# A nanobody against the helix and strand edge of a copper ATPase domain

The binder covers a surface where a helix runs through a short turn into a β-strand, with a neighbouring loop alongside. The helix presents polar and charged side chains, the turn exposes backbone around a glycine, and the strand carries a methionine. This surface belongs to a domain of the putative copper-exporting P-type ATPase A from Archaea, and the binder is a nanobody (VHH).

Target sequence: MEKVILDIAGMRCGSCSAGIELALGKKKGVRSAKVSLNERMAVVEYDPAIVTPSEIAKAVNDLGYMATARS

Starting nanobody: QVQLVESGGGLVQAGGSLRLSCAASGRGLNIRNAGWFRRAPGKEREFVATIRWSGGRTFYTDSVKGRFTISRDHAKNTVSLQMNSLRPEDTAVYYCAALVVLIVGGRRVPRLYWGQGTRVTVSA

In silico complex, binder last:
Amino acid sequence: MEKVILDIAGMRCGSCSAGIELALGKKKGVRSAKVSLNERMAVVEYDPAIVTPSEIAKAVNDLGYMATARS
Amino acid sequence: QVQLVESGGGLVQAGGSLRLSCAASGRGLNIRNAGWFRRAPGKEREFVATIRWSGGRTFYTDSVKGRFTISRDHAKNTVSLQMNSLRPEDTAVYYCAALVVLIVGGRRVPRLYWGQGTRVTVSA
Repeated sequence: MEKVILDIAGMRCGSCSAGIELALGKKKGVRSAKVSLNERMAVVEYDPAIVTPSEIAKAVNDLGYMATARS
Repeated sequence: QVQLVESGGGLVQAGGSLRLSCAASGRGLNIRNAGWFRRAPGKEREFVATIRWSGGRTFYTDSVKGRFTISRDHAKNTVSLQMNSLRPEDTAVYYCAALVVLIVGGRRVPRLYWGQGTRVTVSA
């Protein structure tokens, strides 16, 4: 398991964070996702054999946010 | 290299309208999302509106719903913001943002680009 931090622009409310956490929790290879509205970021644990940071960011961006993975 | 250039800012009286435009340029430009953010004096940059490039679904902050309309033009790689019924509290520097997918080492990597900003002043 590895961790990636996503920087997320466009979050404006607490329900945004819950929606992102739910969507990421359904993604194959994602073990956990914790979204911080105040920090405008998410910390995601994932299996690198199953999913990539780019695919994780895409799942958030498909909801209309602007997420980028930190290295 | 991706560049974003805003235009259309200026001074307008309350109740008036302005249209902001943002042209994106670059080789192999693959925009996924684009939007507008703004920074009023003494405040943090805030979300205004975003649009998904594919499908065109839009999202707005509550204070601009019904007054602002975001749109995009695929052929020109342009995102626009029509601002109607402007209020003094809409006074800010408006920034264009675009989420562009790049190919880095054979992988698709989203990267966020920002324009330099265009000032909008709404006088009472």

Every complex here is a computed model, and every binding outcome is predicted from such models rather than measured. Residues are numbered sequentially along each chain, without an antibody numbering scheme.

In the starting design, the nanobody's framework residues Phe37 and Phe47 rest near the target's Gly10, and its Glu44 forms a salt bridge with the target's Arg40. The binding loops, CDR1 to CDR3, cover the helix, turn and strand. Each variant is made from the running best and compared with it.

## The turn and its flanks

The swap Asn33Tyr in CDR1 is disfavored by the calculation. The original asparagine hydrogen-bonds to the backbone of the target's Asn61 and Tyr65 and lies against its Met66. The variant has no reliable pose, but a rigid ring is plausibly too large for a place where a short amide reaches the backbone.

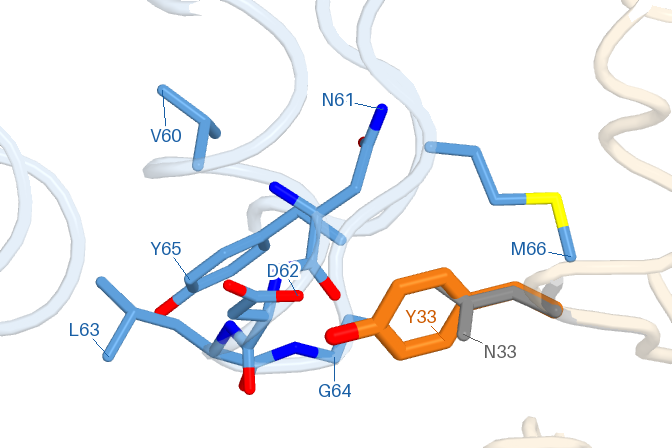
Asn33Tyr is laid onto the earlier pose, with the old side chain gray, the new one orange, and target residues including Asn61, Tyr65 and Met66 blue. Dashes in these pictures mark polar contacts in a single prediction; some don't hold up in repeat predictions, and the text doesn't count them.

With Asn33Gln, the nanobody is predicted to bind more weakly. Glutamine keeps the amide but carries it one methylene farther out. Its placement is uncertain, so it is only an inference that the backbone hydrogen bonds depend on asparagine's exact reach.

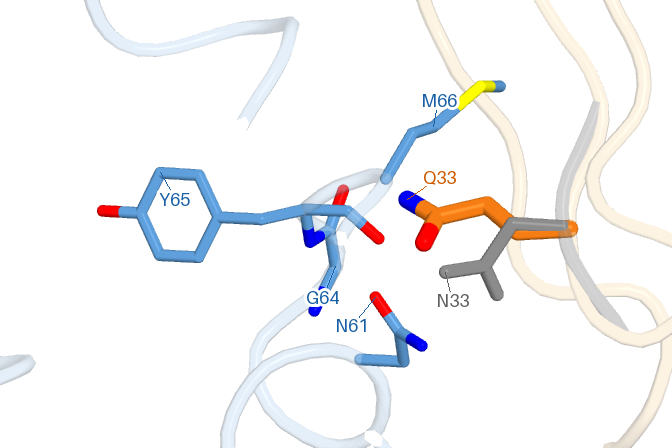
Asn33Gln is overlaid on the earlier pose beside the target's Asn61, Gly64, Tyr65 and Met66.

In CDR2, Phe59Met is also predicted to weaken binding. Phenylalanine covers the target's Leu63 and Gly64, where glycine's lack of a side chain lets a flat ring approach the backbone. Flexible methionine may cover this patch less well, although the model cannot place the variant securely.

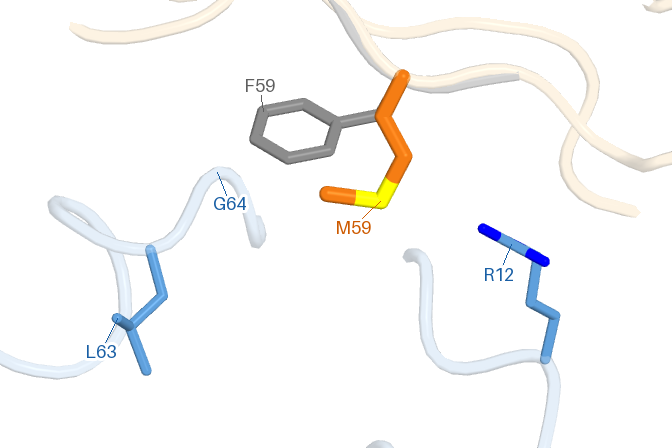
Phe59Met is set on the earlier pose near the target's Arg12, Leu63 and Gly64.

The calculation disfavors the CDR3 pair Leu99Tyr and Val109Tyr. Beforehand, Leu99 rests on the target's Asn61, while Val109 only grazes the target's Ser54. Two added rings could crowd the loop, but no dependable structure shows this, and neither swap can be blamed alone.

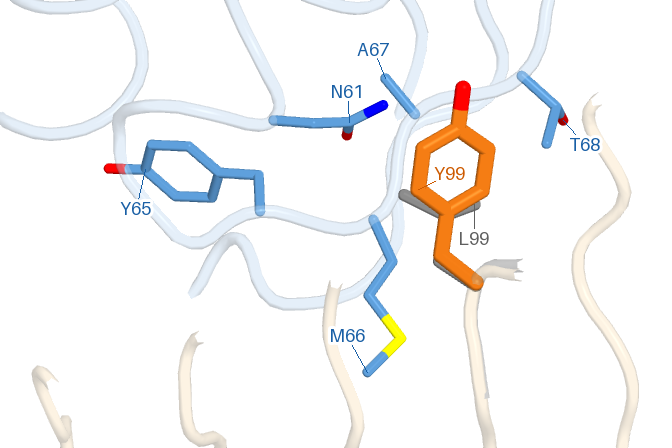
Leu99Tyr is superimposed on the earlier pose among the target's Asn61, Met66 and Thr68.

Back in CDR1, the Asn33Leu variant is predicted to bind more weakly. Leucine resembles asparagine in shape, but its side chain cannot hydrogen-bond to the target's backbone. The pose is unresolved, though the result suggests that polarity matters here along with length.

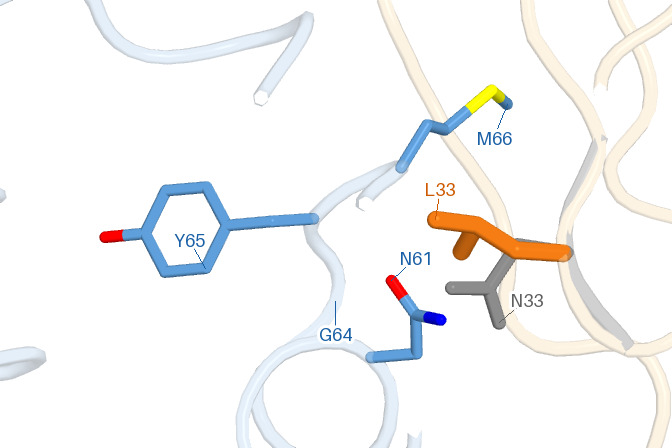
Asn33Leu is laid onto the earlier pose next to the target's Asn61, Tyr65 and Met66.

Leu99Ile is disfavored as well. Isoleucine has the volume of the leucine that meets the target's Asn61, but branches closer to the main chain. With no trustworthy pose, contacts cannot explain the loss. The starting design remains the running best.

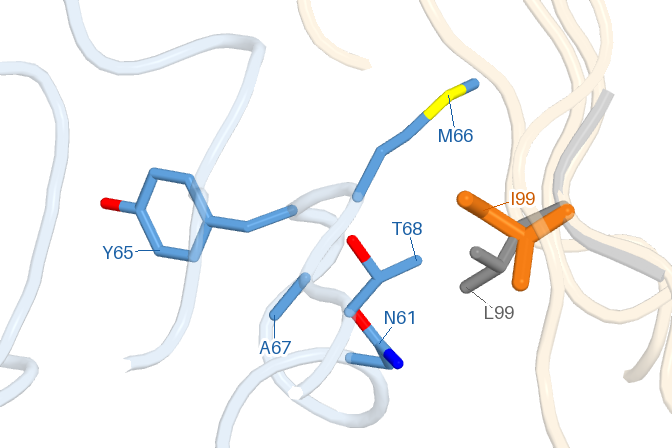
Leu99Ile is overlaid on the earlier pose with the target's Asn61, Met66 and Thr68.

## Where the helix lies beside the strand

Pro110Thr in CDR3 is favored by the calculation and becomes the running best. Proline brushes the target's Ser54, Ala57, Asn61, Ala67 and Thr68, whereas threonine brushes only the last two. Elsewhere, the binder's Phe37 gains packing against the target's Met66, and the backbone of its Arg108 loses a hydrogen bond to the target's Ser54. Threonine itself touches so little that the benefit may come from releasing proline's constraint on the loop.

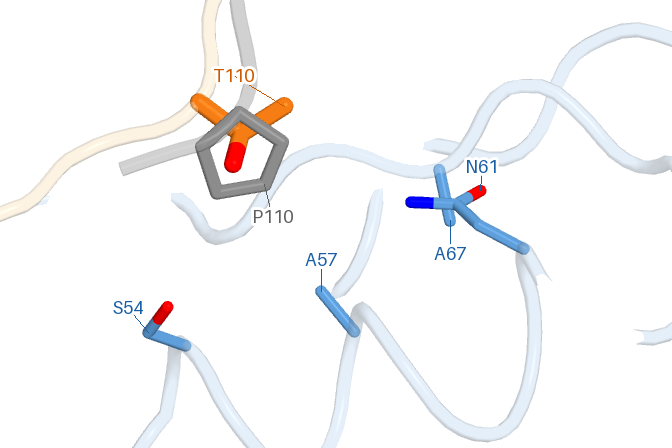
Pro110Thr appears with the target's Ser54, Ala57, Asn61 and Ala67.

The Gly35Ile variant is predicted to bind much more weakly. This CDR1 glycine sits at the edge of contact with the target's Met66. The variant cannot be positioned reliably, but a branched side chain probably fills space that the methionine needs.

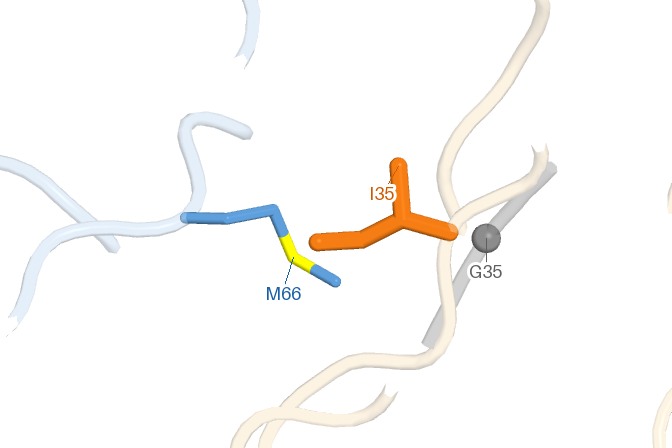
Gly35Ile is placed on the earlier pose beside the target's Met66.

Arg32Tyr, also in CDR1, leaves predicted binding about the same and is not kept. Arginine makes only glancing contact with the target's like-charged Lys58. Tyrosine lies against the target's Lys58 and Asn61 and hydrogen-bonds to its Asp62, but the binder's Arg52 stops packing on that aspartate. The gains and the loss may offset each other.

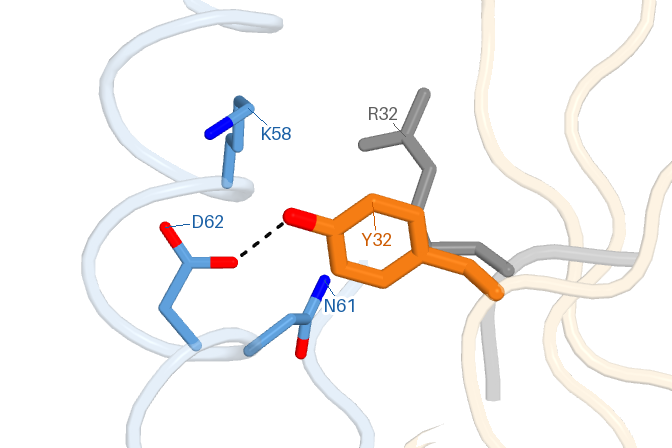
Arg32Tyr is shown with the target's Lys58, Asn61 and Asp62.

## Around the target's Gly64 and Met66

The calculation strongly disfavors Phe59Asn. A small polar amide replaces the ring that covers the target's Leu63 and Gly64. The new contacts are uncertain, but together with the methionine result this suggests a need for a broad nonpolar face.

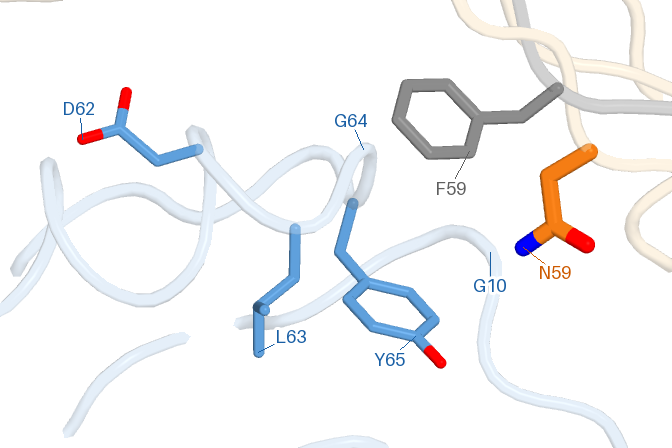
Phe59Asn is drawn with target residues including Gly10, Leu63 and Gly64.

A variant combining Asn33Asp and Ala98Leu is predicted to bind far more weakly. Aspartate removes asparagine's side-chain hydrogen-bond donor and would bring a charge up to the target's backbone. Leucine enlarges a CDR3 residue that only just reaches the target's Met66. Either could be costly, and the unresolved pose does not separate them.

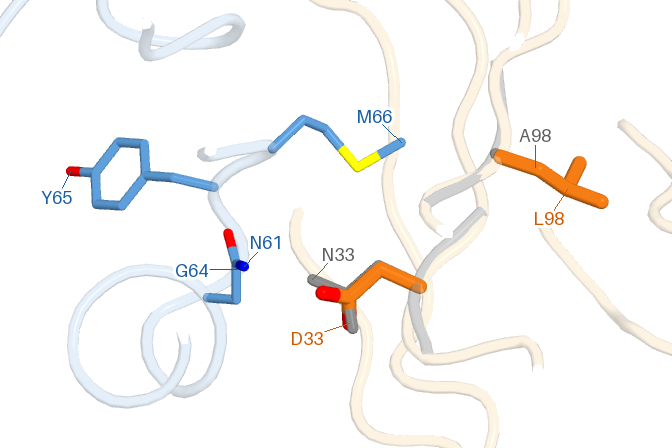
The Asn33Asp and Ala98Leu variant is laid onto the earlier pose near the target's Asn61, Tyr65 and Met66.

With Leu99Val, the nanobody is predicted to bind far more tightly, and this variant becomes the running best. Leucine at this stage contacts the target's Asn61 and Met66, while valine sits along the strand on Met66 and Thr68. The binder's Arg32 gains hydrogen bonds to the target's Ser54 and packing on its Lys58, although the binder's Asn33 loses its bond to the target's Tyr65 backbone.

Isoleucine shares valine's β-branch and is disfavored, so smaller size is the likelier advantage, perhaps letting nearby loops settle against the target. The comparison is imperfect, because the isoleucine variant still has Pro110.

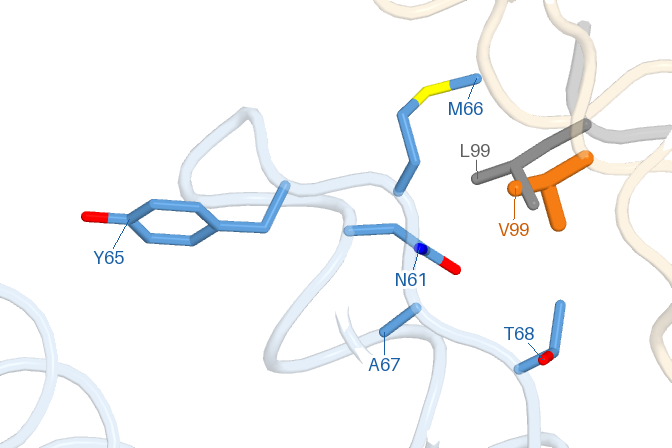
Leu99Val is shown among the target's Asn61, Met66 and Thr68.

## The charged face of the helix

Arg32Tyr together with Arg108Glu is favored by the calculation, and both swaps pass into the running best. Arg32 hydrogen-bonds to the target's Ser54 and Asn61 and lies against its Lys58 and Asn61. Tyrosine keeps that packing, extends it to the target's Asp62, and hydrogen-bonds there instead. In CDR3, Arg108 hardly reaches the target's Ser54, whereas glutamate packs against it, hydrogen-bonds to it and forms a salt bridge with the target's Lys58.

Other binder residues adjust. Ala97 now meets the target's Met66, and Thr110 meets the target's Ser54. Asn33 trades its backbone bond at the target's Asn61 for one at Tyr65 and loses its packing on Met66, while the binder's Arg52 loses packing on the target's Asp62. Removing two positive charges near a lysine and adding a negative one is a plausible source of the gain. Arg32Tyr alone is neutral, but in a design without Val99, so the credit stays with the pair.

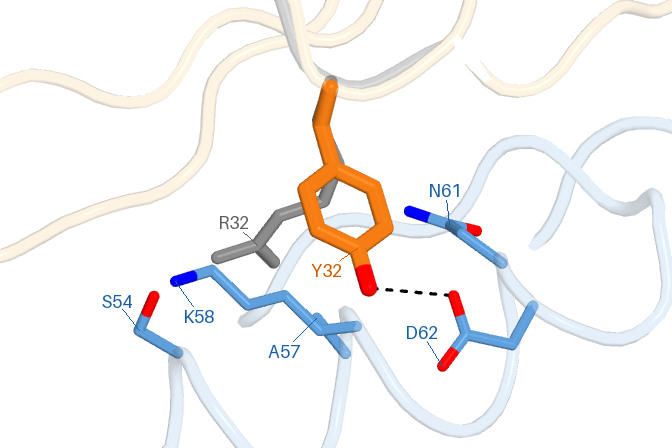
Arg32Tyr appears beside the target's Ser54, Lys58, Asn61 and Asp62.

The pair Thr50Gln and Thr110Ile is predicted to weaken binding. In CDR2, Thr50 hydrogen-bonds to the backbone of the target's Gly64 and touches its Met66. Glutamine packs on both but bonds to the target's Asn61 and Tyr65 backbone, where it might compete with the binder's Asn33. Thr110 by now lies against the target's Ser54 and Thr68 and bonds to its Ala69 backbone. Isoleucine adds packing on the target's Lys58 but cannot make that bond. Either lost hydroxyl could account for the result.

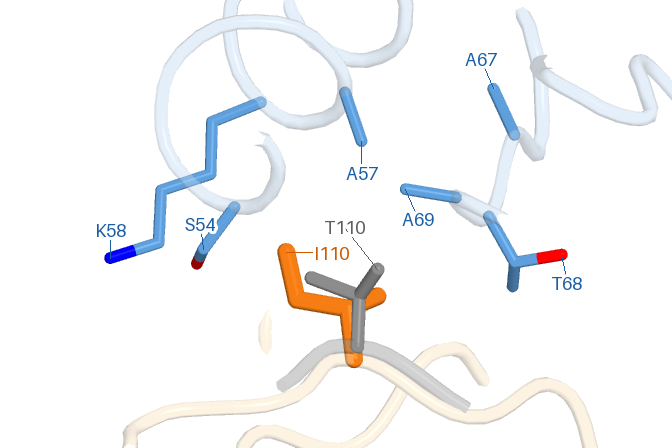
Thr110Ile is drawn with the target's Ser54, Lys58, Thr68 and Ala69.

## From the end of the helix into the strand

Tyr32Asn with Phe59Glu is strongly disfavored. Asparagine offers a hydrogen bond to the target's Asn61 in place of tyrosine's broad contact with the helix. Glutamate still touches the target's Gly64 but leaves its Leu63. The binder's Arg57 gains a bond to the target's Asp62 backbone, which apparently does not make up for the combined loss of two rings.

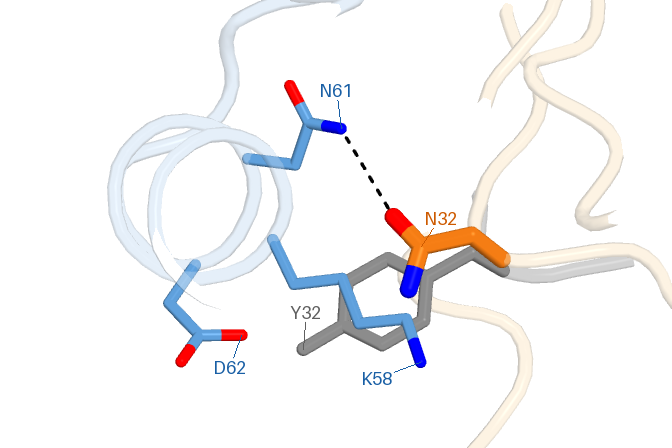
Tyr32Asn is shown with the target's Lys58, Asn61 and Asp62.

A variant carrying Tyr32Asp and Leu112Tyr is predicted to bind much more weakly. Aspartate bonds to the target's Asn61, but gives up the ring's packing and may be repelled by the target's Asp62. In CDR3, Leu112 rests on the target's Met66, whereas tyrosine lies on its Asp7 and Thr68. The binder's Arg52 gains contact with the target's Asn61. Poorer cover of the helix, the methionine or both may explain the drop.

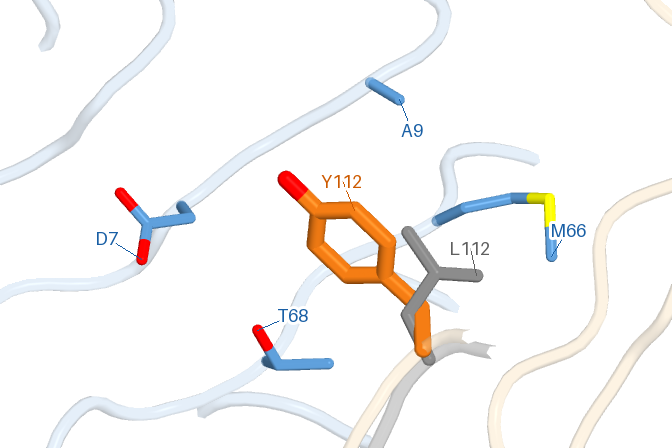
Leu112Tyr appears among the target's Asp7, Ala9, Met66 and Thr68.

Phe59Met, made this time in the current running best, is again disfavored by the calculation. Methionine reaches the target's Gly64 but loses the ring's contact with Leu63. The binder's Arg57 gains a bond to the target's Asp62 backbone, and the binder's Ala97 no longer packs against the target's Met66. Every replacement at position 59 is consistent with the turn preferring a wide, flat side chain.

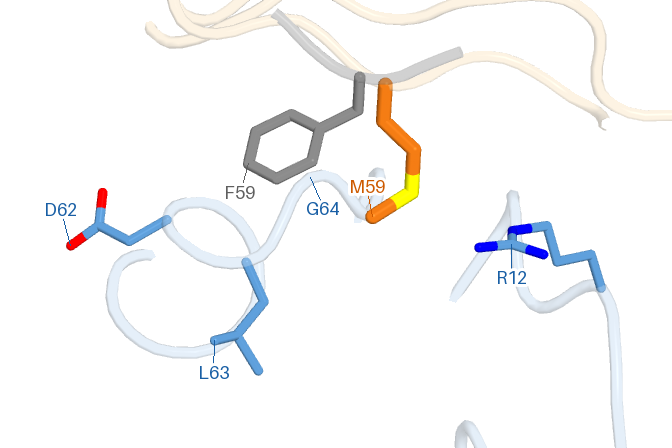
Phe59Met is drawn with the target's Arg12, Asp62, Leu63 and Gly64.

## The whole interface

The best design of the series carries Arg32Tyr, Leu99Val, Arg108Glu and Pro110Thr. It is predicted to bind far more tightly than the start, and its interface is modelled with confidence.

Final nanobody: QVQLVESGGGLVQAGGSLRLSCAASGRGLNIYNAGWFRRAPGKEREFVATIRWSGGRTFYTDSVKGRFTISRDHAKNTVSLQMNSLRPEDTAVYYCAAVVVLIVGGREVTRLYWGQGTRVTVSA

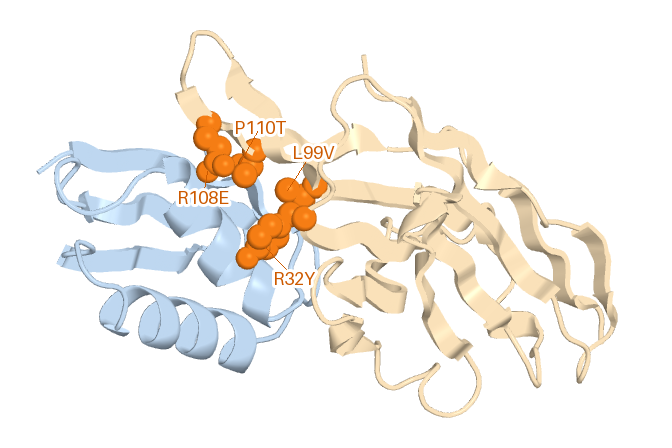
The final complex is shown with the target pale blue, the binder pale orange, and the side chains that differ from the start as orange spheres.

The predictions favor a binder that surrounds the target's Met66 without crowding it. The binder's Phe37, Thr50, Ala97, Val99 and Leu112 supply the packing, with compact valine preferred at 99 and glycine apparently leaving room at 35. At the turn, they favor an aromatic ring at binder position 59 and a short neutral amide at 33, with Thr50 also bonding to the target's backbone.

Along the helix, the favored combination is the binder's Tyr32 lying across the side chains and its Glu108 pairing with the target's Lys58. Threonine is preferred to proline at binder position 110, where it links helix and strand. The binder's Phe47 covers the target's Gly10, and its Glu44 and Arg52 form salt bridges with the target's Arg40 and Asp62, though no variant tests these positions.

The calculations argue against bulk at binder positions 35 and 99, longer or nonpolar side chains at 33, and loss of the ring at 59. With less certainty, because the evidence comes from paired swaps, they also discourage small polar residues at 32 and larger side chains at 50, 98, 110 and 112.